Biochemist: The target is a CENP-V/GFA domain-containing protein from Burkholderiales, possibly just one domain of it.

Target sequence: MNELPLHEGGCLCGAVRYRIEGEPLTSGLCHCASCRRASGAPAVAWLTVHRDRFDWLTGAPFSYRSSPGVLRTFCGQCGTPLTYRRAGEETLDVTTATLDAPQDYPPREDTWPEERLPWFPCLASEAGAARLG

Starting minibinder: GLDFYERHELAFEVMDEYLAERLGVPIEEIEGVPMVAHIVDLEPTIEAAVEAADIPGVSNEEIREAVRELLPEVAAEYRRRAAAQ

Structural biologist: Every structure and binding outcome here comes from computational prediction rather than measurement.

Biochemist: The binder's Val33, in a loop, makes a backbone hydrogen bond to target Arg65. How do you rate valine 33 to glutamine?

Structural biologist: Most likely harmful to predicted binding. Gln33 keeps that bond, so the contacts don't explain the loss.

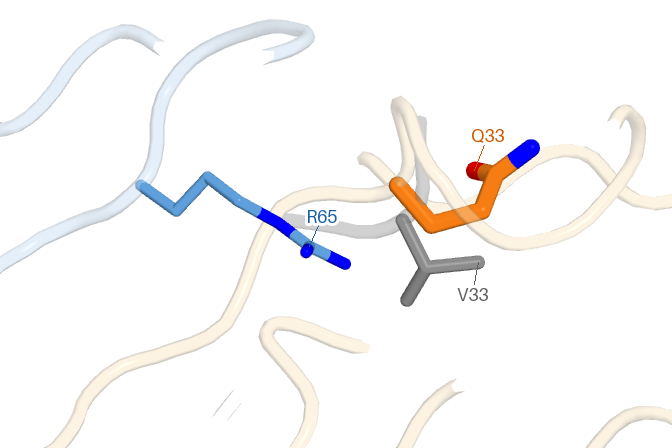
Valine 33 to glutamine beside target Arg65, with the old side chain gray, the new one orange and target residues blue. Each close-up shows one of several predicted models, with close polar atoms joined by dashes; the text follows the consensus of the predictions, so the two can differ.

Biochemist: Asp16, in the binder's first helix, forms a salt bridge with target Arg65. Does aspartate 16 to glutamate improve on the running best, still the starting design?

Structural biologist: No, it's predicted to bind more poorly. Glu16 keeps the bridge, but binder Glu9 loses its bridge to target Arg85, and binder Ile30 its backbone hydrogen bond to Arg65. The longer side chain may shift the fit.

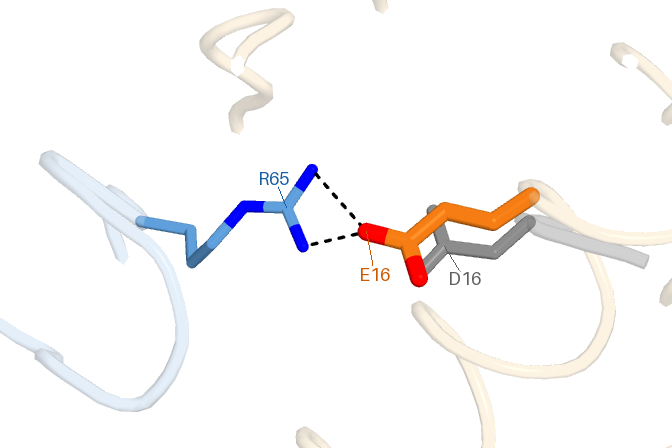
Aspartate 16 to glutamate, with target Arg65.

Biochemist: In that helix, Phe12 rests against target Arg65 and Leu71. Is phenylalanine 12 to glutamate a gain or a loss?

Structural biologist: A predicted loss. Glu12 still touches Arg65 and adds a salt bridge to it, but leaves Leu71. Charge seems a poor substitute for hydrophobic bulk here.

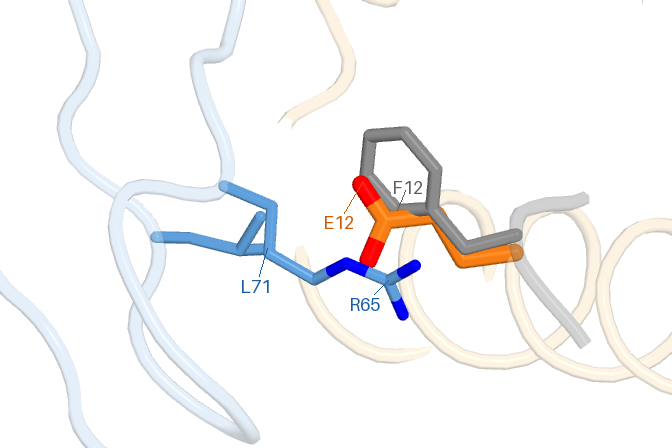
Phenylalanine 12 to glutamate, with target Arg65 and Leu71.

Biochemist: Tyr5, also in that helix, hydrogen-bonds to target Thr83 and lies against target Arg85 and Leu92. How does tyrosine 5 to arginine rate?

Structural biologist: Harmful, by prediction. Arg5 retains only the Arg85 contact, bringing two positive charges together. Repulsion and the missing hydrogen bond probably both count.

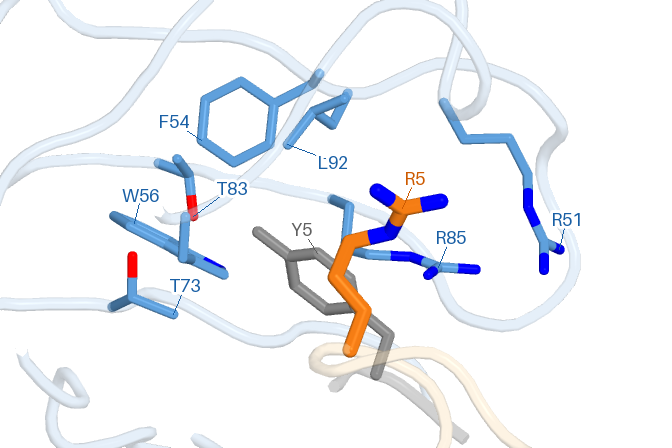
Tyrosine 5 to arginine, with target residues including Thr83, Arg85 and Leu92.

Biochemist: The binder's Ile30, in its second helix, and Met35, in its strand, both hydrogen-bond to target Arg65 through their backbones. Do isoleucine 30 to valine and methionine 35 to aspartate together make a better binder?

Structural biologist: No, a far poorer one in the prediction, with no reliable placement on the target. Aspartate suits strands poorly and might disturb the backbone pairing, but neither edit is isolated.

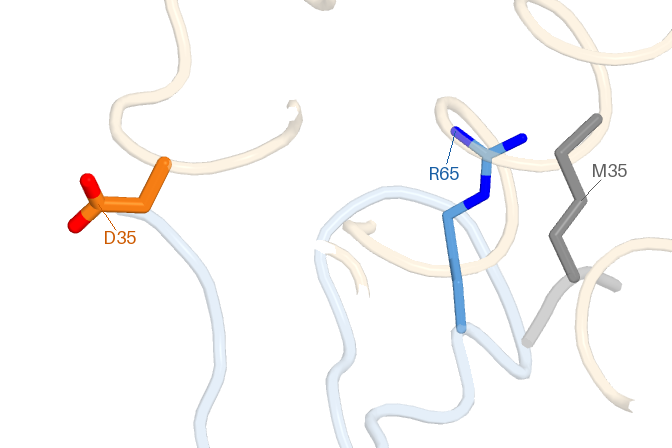
Methionine 35 to aspartate, overlaid on the earlier design's pose, with target Arg65.

Biochemist: In the binder's first helix, Phe4 touches target Trp56, Pro61 and Thr73, while Phe12 touches target Arg65 and Leu71. Gain or loss for phenylalanine 4 to tyrosine with phenylalanine 12 to tryptophan?

Structural biologist: A large predicted loss, and the binding arrangement becomes uncertain. Either larger side chain might crowd the interface.

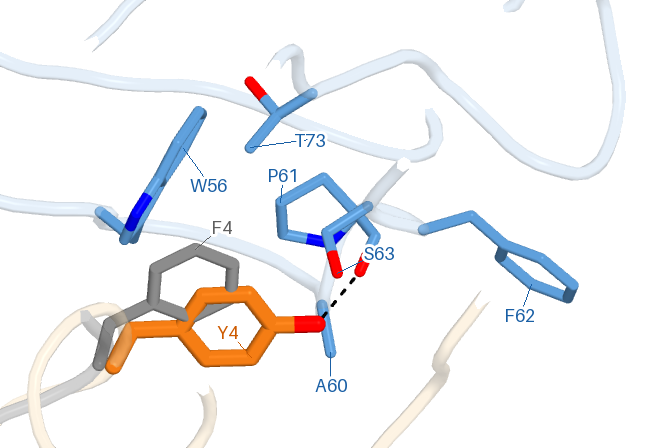
Phenylalanine 4 to tyrosine, with target residues including Trp56, Pro61 and Thr73.

Biochemist: Val14, in the same helix, has no consistent target contact. Your rating for valine 14 to isoleucine?

Structural biologist: Most likely neutral for predicted binding. Ile14 also stays clear of the target, so the extra carbon presumably matters little. The running best keeps valine.

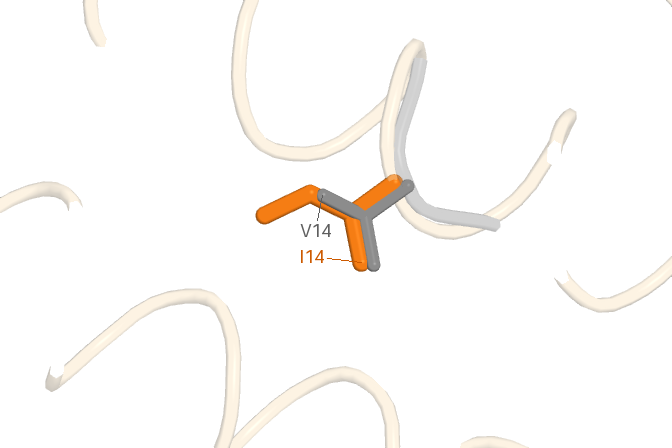
Valine 14 to isoleucine, with no target residue near enough to draw.

Biochemist: The binder's strand residue Ala37 pairs backbone to backbone with target Ser63. Does alanine 37 to methionine beat the running best?

Structural biologist: No, it's expected to bind far worse. The backbone bond survives, so the contacts leave this unexplained. Perhaps there is room only for a small side chain.

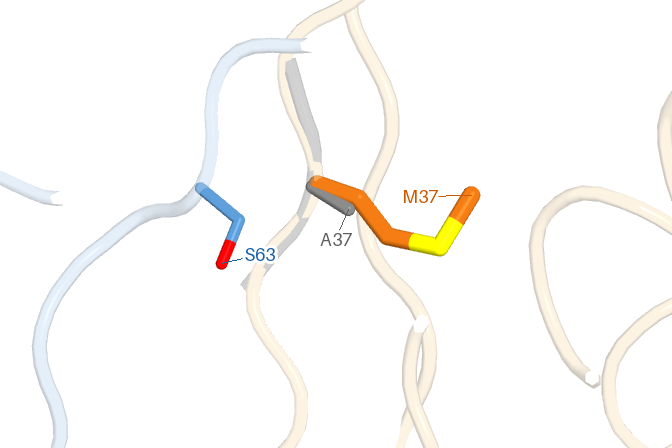
Alanine 37 to methionine, with target Ser63.

Biochemist: The binder's Glu9 and Asp16 form salt bridges with target Arg85 and Arg65, respectively. Is glutamate 9 to asparagine with aspartate 16 to isoleucine a gain or a loss?

Structural biologist: A modelled loss. Asn9 meets target Leu71, and Ile16 only grazes Arg65. Binder Asp3 picks up a bridge to Arg85, and binder Glu31 replaces Ile30 in bonding to Arg65 through its backbone. These apparently don't repay the two lost bridges, though each edit's share is unclear.

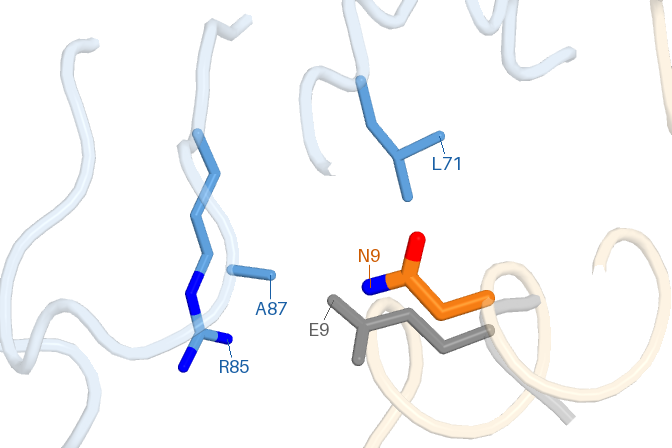
Glutamate 9 to asparagine, with target Leu71, Arg85 and Ala87.

Biochemist: Binder Phe4 sits against target Trp56, Pro61 and Thr73, and the binder's loop residue Pro34 against target Tyr64. How do you rate phenylalanine 4 to tyrosine with proline 34 to leucine?

Structural biologist: Harmful, the prediction says. Tyr4 loses Thr73 but hydrogen-bonds to target Ser63 and the Pro61 backbone. Leu34 touches target Tyr64 and Ser66, and binder Val36 reaches target Phe74. The added contacts don't explain a loss, and neither edit can be singled out.

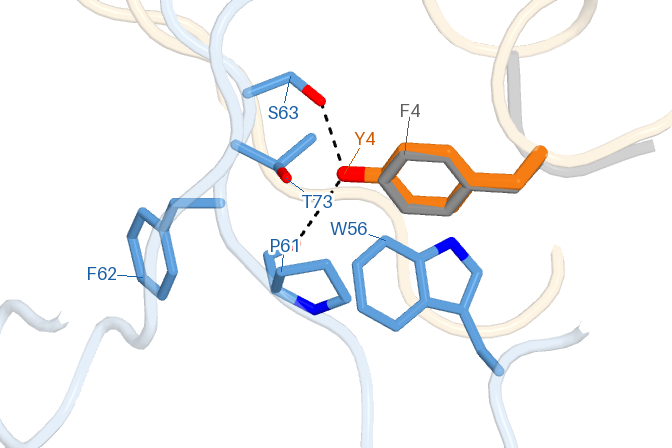
Phenylalanine 4 to tyrosine, with target Trp56, Pro61, Phe62, Ser63 and Thr73.

Biochemist: On the binder's strand, Met35 pairs with the backbone of target Arg65. His38 hydrogen-bonds to the backbone of target Ala60 and touches both it and target Phe62. Is methionine 35 to phenylalanine with histidine 38 to phenylalanine an improvement?

Structural biologist: No, predicted binding is much poorer, with no dependable pose. Phenylalanine cannot make histidine's side-chain hydrogen bond, and a ring at 35 may fit badly. Either could contribute.

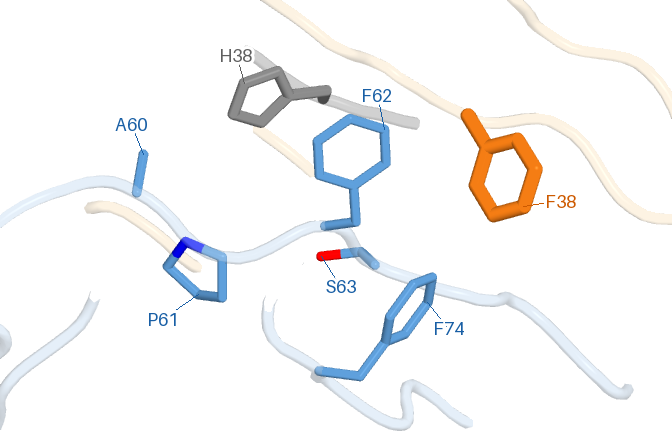
Histidine 38 to phenylalanine, overlaid on the earlier design's pose, with target residues including Ala60 and Phe62.

Biochemist: Binder Asp16 bridges to target Arg65, while Glu31, in the binder's second helix, brushes target Arg65, Ser67 and Pro68. Gain or loss for aspartate 16 to glutamate with glutamate 31 to leucine?

Structural biologist: A large computed loss. Glu16 keeps its bridge, the binder's Glu9 bridge and Ile30 hydrogen bond vanish again, and Leu31 only skims Arg65 and Pro68. Glu16 alone costs less, so leucine probably adds to the damage, perhaps by removing an acid near Arg65.

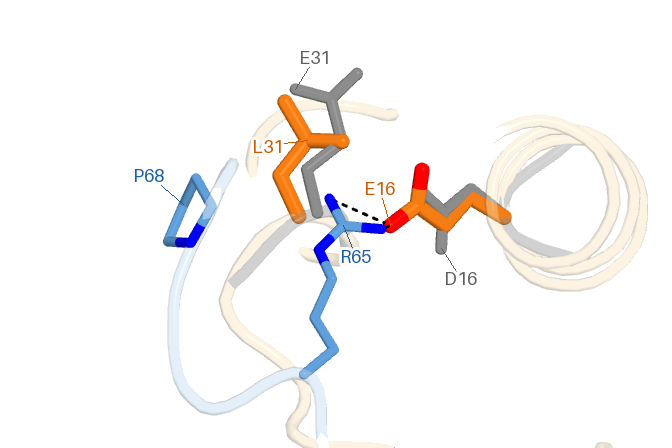
Glutamate 31 to leucine and aspartate 16 to glutamate, with target Arg65 and Pro68.

Biochemist: Binder Phe12 contacts target Arg65 and Leu71, and Val36, on the binder's strand, contacts target Tyr64. How does phenylalanine 12 to leucine with valine 36 to methionine rate?

Structural biologist: Neutral in the prediction, so neither is kept. Leu12 touches only Arg65, while Met36 trades Tyr64 for target Phe62 and Phe74. Both stay hydrophobic and may be tolerated, or their effects may cancel.

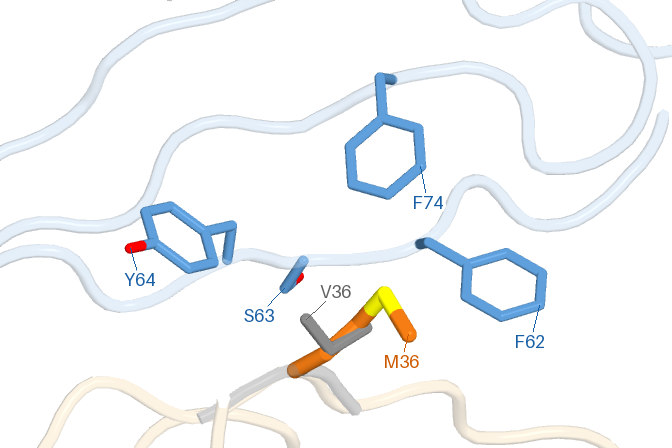
Valine 36 to methionine, with target Phe62, Ser63, Tyr64 and Phe74.

Biochemist: Binder Glu9 bridges to target Arg85, and binder Glu31 lightly touches target Arg65, Ser67 and Pro68. Do glutamate 9 to proline and glutamate 31 to histidine give a better binder?

Structural biologist: No, a far poorer one by prediction, without a trustworthy pose. Proline removes the charge and tends to break helices, making it the likelier cause.

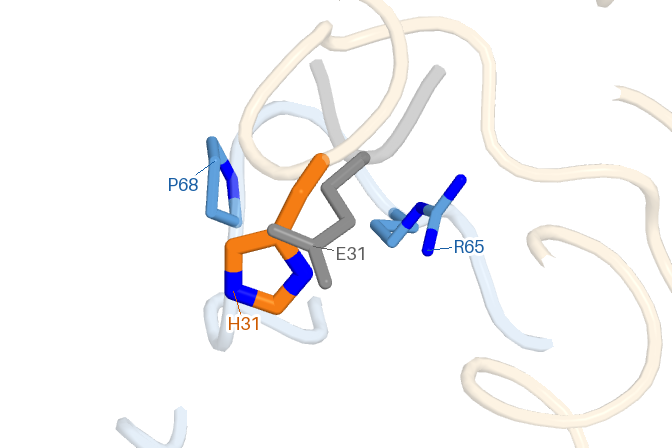
Glutamate 31 to histidine, overlaid on the earlier design's pose, with target Arg65 and Pro68.

Biochemist: And glutamate 31 to histidine alone, at that lightly touching position: gain or loss?

Structural biologist: Seemingly neither; a predicted wash, and not kept. His31 settles against target Pro68. Since histidine is tolerated here, Pro9 probably drives the previous variant's loss.

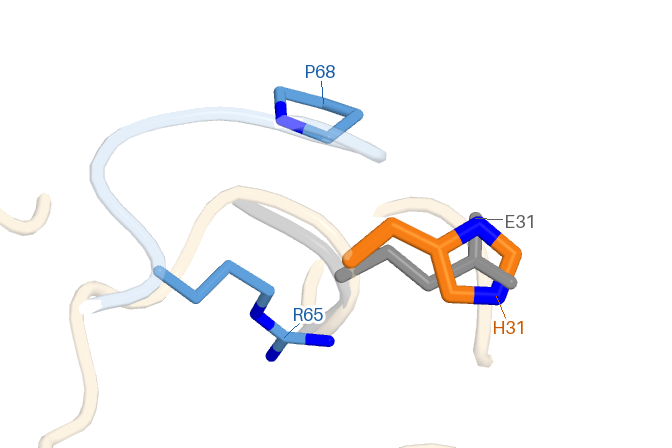
Glutamate 31 to histidine, with target Arg65 and Pro68.

Biochemist: Binder His38 touches target Ala60 and Phe62 and hydrogen-bonds to the Ala60 backbone. Your rating for histidine 38 to leucine?

Structural biologist: Most likely harmful to modelled binding. Leu38 touches both residues but cannot make the hydrogen bond, suggesting that packing alone isn't enough here.

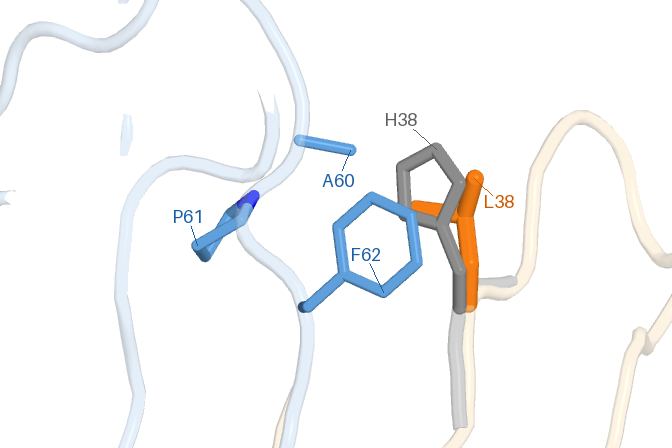
Histidine 38 to leucine, with target Ala60, Pro61 and Phe62.

Biochemist: Back to binder Asp16 and its salt bridge with target Arg65. Is aspartate 16 to threonine better than the running best?

Structural biologist: No, it's predicted to be poorer. Thr16 offers Arg65 only an uncharged hydrogen bond, though binder Phe12 gains contact with target Ser63. Taken with the glutamate result, this suggests both charge and length matter.

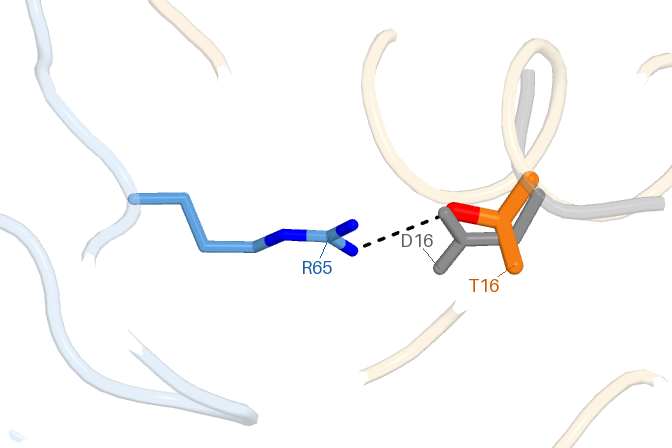
Aspartate 16 to threonine, with target Arg65.

Biochemist: Pro34, just before the binder's strand, lies against target Tyr64. Is proline 34 to lysine a gain or a loss?

Structural biologist: A predicted gain, and it becomes the running best. Lys34 touches target Tyr64 and Ser66, binder Val36 reaches target Phe74, and binder Tyr5 leaves target Leu92. Replacing rigid proline may let the strand settle better. However, the Leu34 variant gains the same contacts and fares worse, so either its accompanying Tyr4 is costly or lysine offers something more.

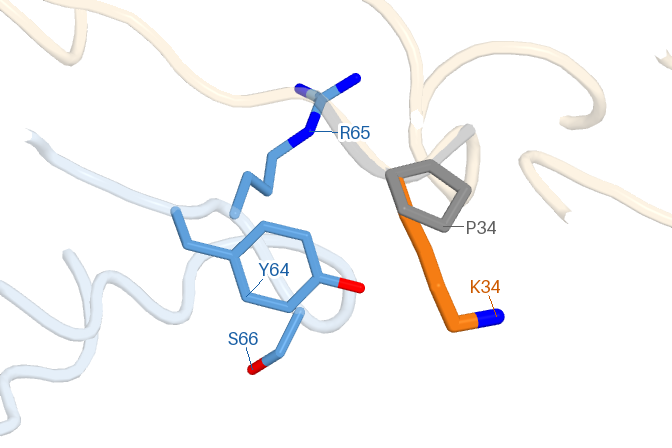
Proline 34 to lysine, with target Tyr64, Arg65 and Ser66.

Biochemist: Glu13, in the binder's first helix, has no stable target contact, and Gly32, in its second, just grazes target Pro68. With Lys34 in place, how do you rate glutamate 13 to arginine plus glycine 32 to glutamate?

Structural biologist: Beneficial in the prediction, and both are carried forward. Arg13 makes no lasting target contact, Glu32 rests against Pro68, and binder Tyr5 regains target Leu92. Replacing glycine may steady the helix and add contact surface, but neither edit is isolated.

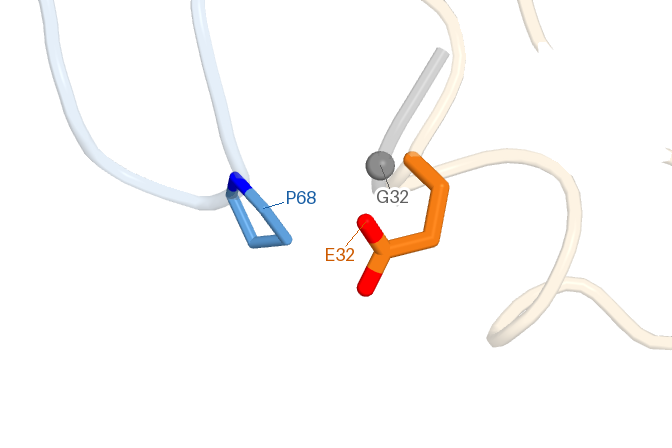
Glycine 32 to glutamate, with target Pro68.

Biochemist: Which design is best overall?

Structural biologist: That one, carrying Arg13, Glu32 and Lys34. It's predicted to bind far better than the start, with a confidently modelled interface.

Final sequence: GLDFYERHELAFRVMDEYLAERLGVPIEEIEEVKMVAHIVDLEPTIEAAVEAADIPGVSNEEIREAVRELLPEVAAEYRRRAAAQ

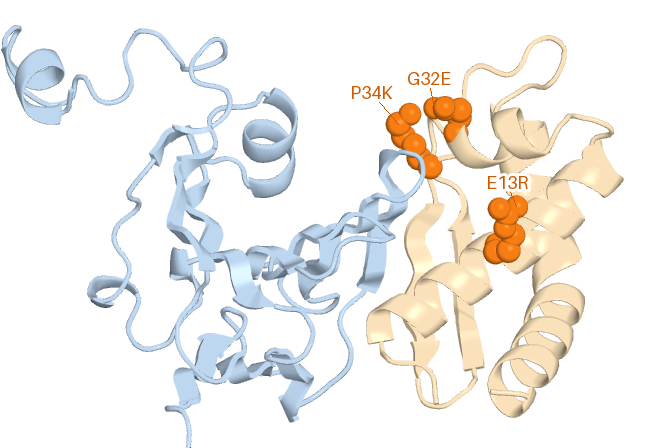
The whole final complex, with the target pale blue, the binder pale orange and side chains that differ from the start as orange spheres.

Biochemist: What does this target want from a binder?

Structural biologist: The predictions favor a binder strand whose Met35 and Ala37 pair with the backbone of target Arg65 and Ser63. Position 37 seems to need a small side chain, 36 a hydrophobic one facing target Phe62 and Phe74, and 38 a hydrogen-bonding one, such as histidine, for target Ala60. Just before the strand, the backbones of binder Ile30 and Val33 also hold Arg65.

On the binder's first helix, they favor Phe4 against target Trp56 and Pro61, Tyr5 bonding to target Thr83, and a hydrophobic residue at 12. Acids meet the target's arginines: Asp3 and Glu6 at Arg51, Glu9 at Arg85, and specifically the short Asp16 at Arg65. The predicted gains come at the interface's edge, with binder Lys34 beside target Tyr64 and Ser66, and with Glu32 against target Pro68 in company with Arg13.

They disfavor positive charge at binder position 5, proline at 9, glutamate at 12, glutamine at 33, bulk at 37, and the replacements tried for Asp16 and His38. Both variants that replace Met35 fare far worse, although each carries a second edit.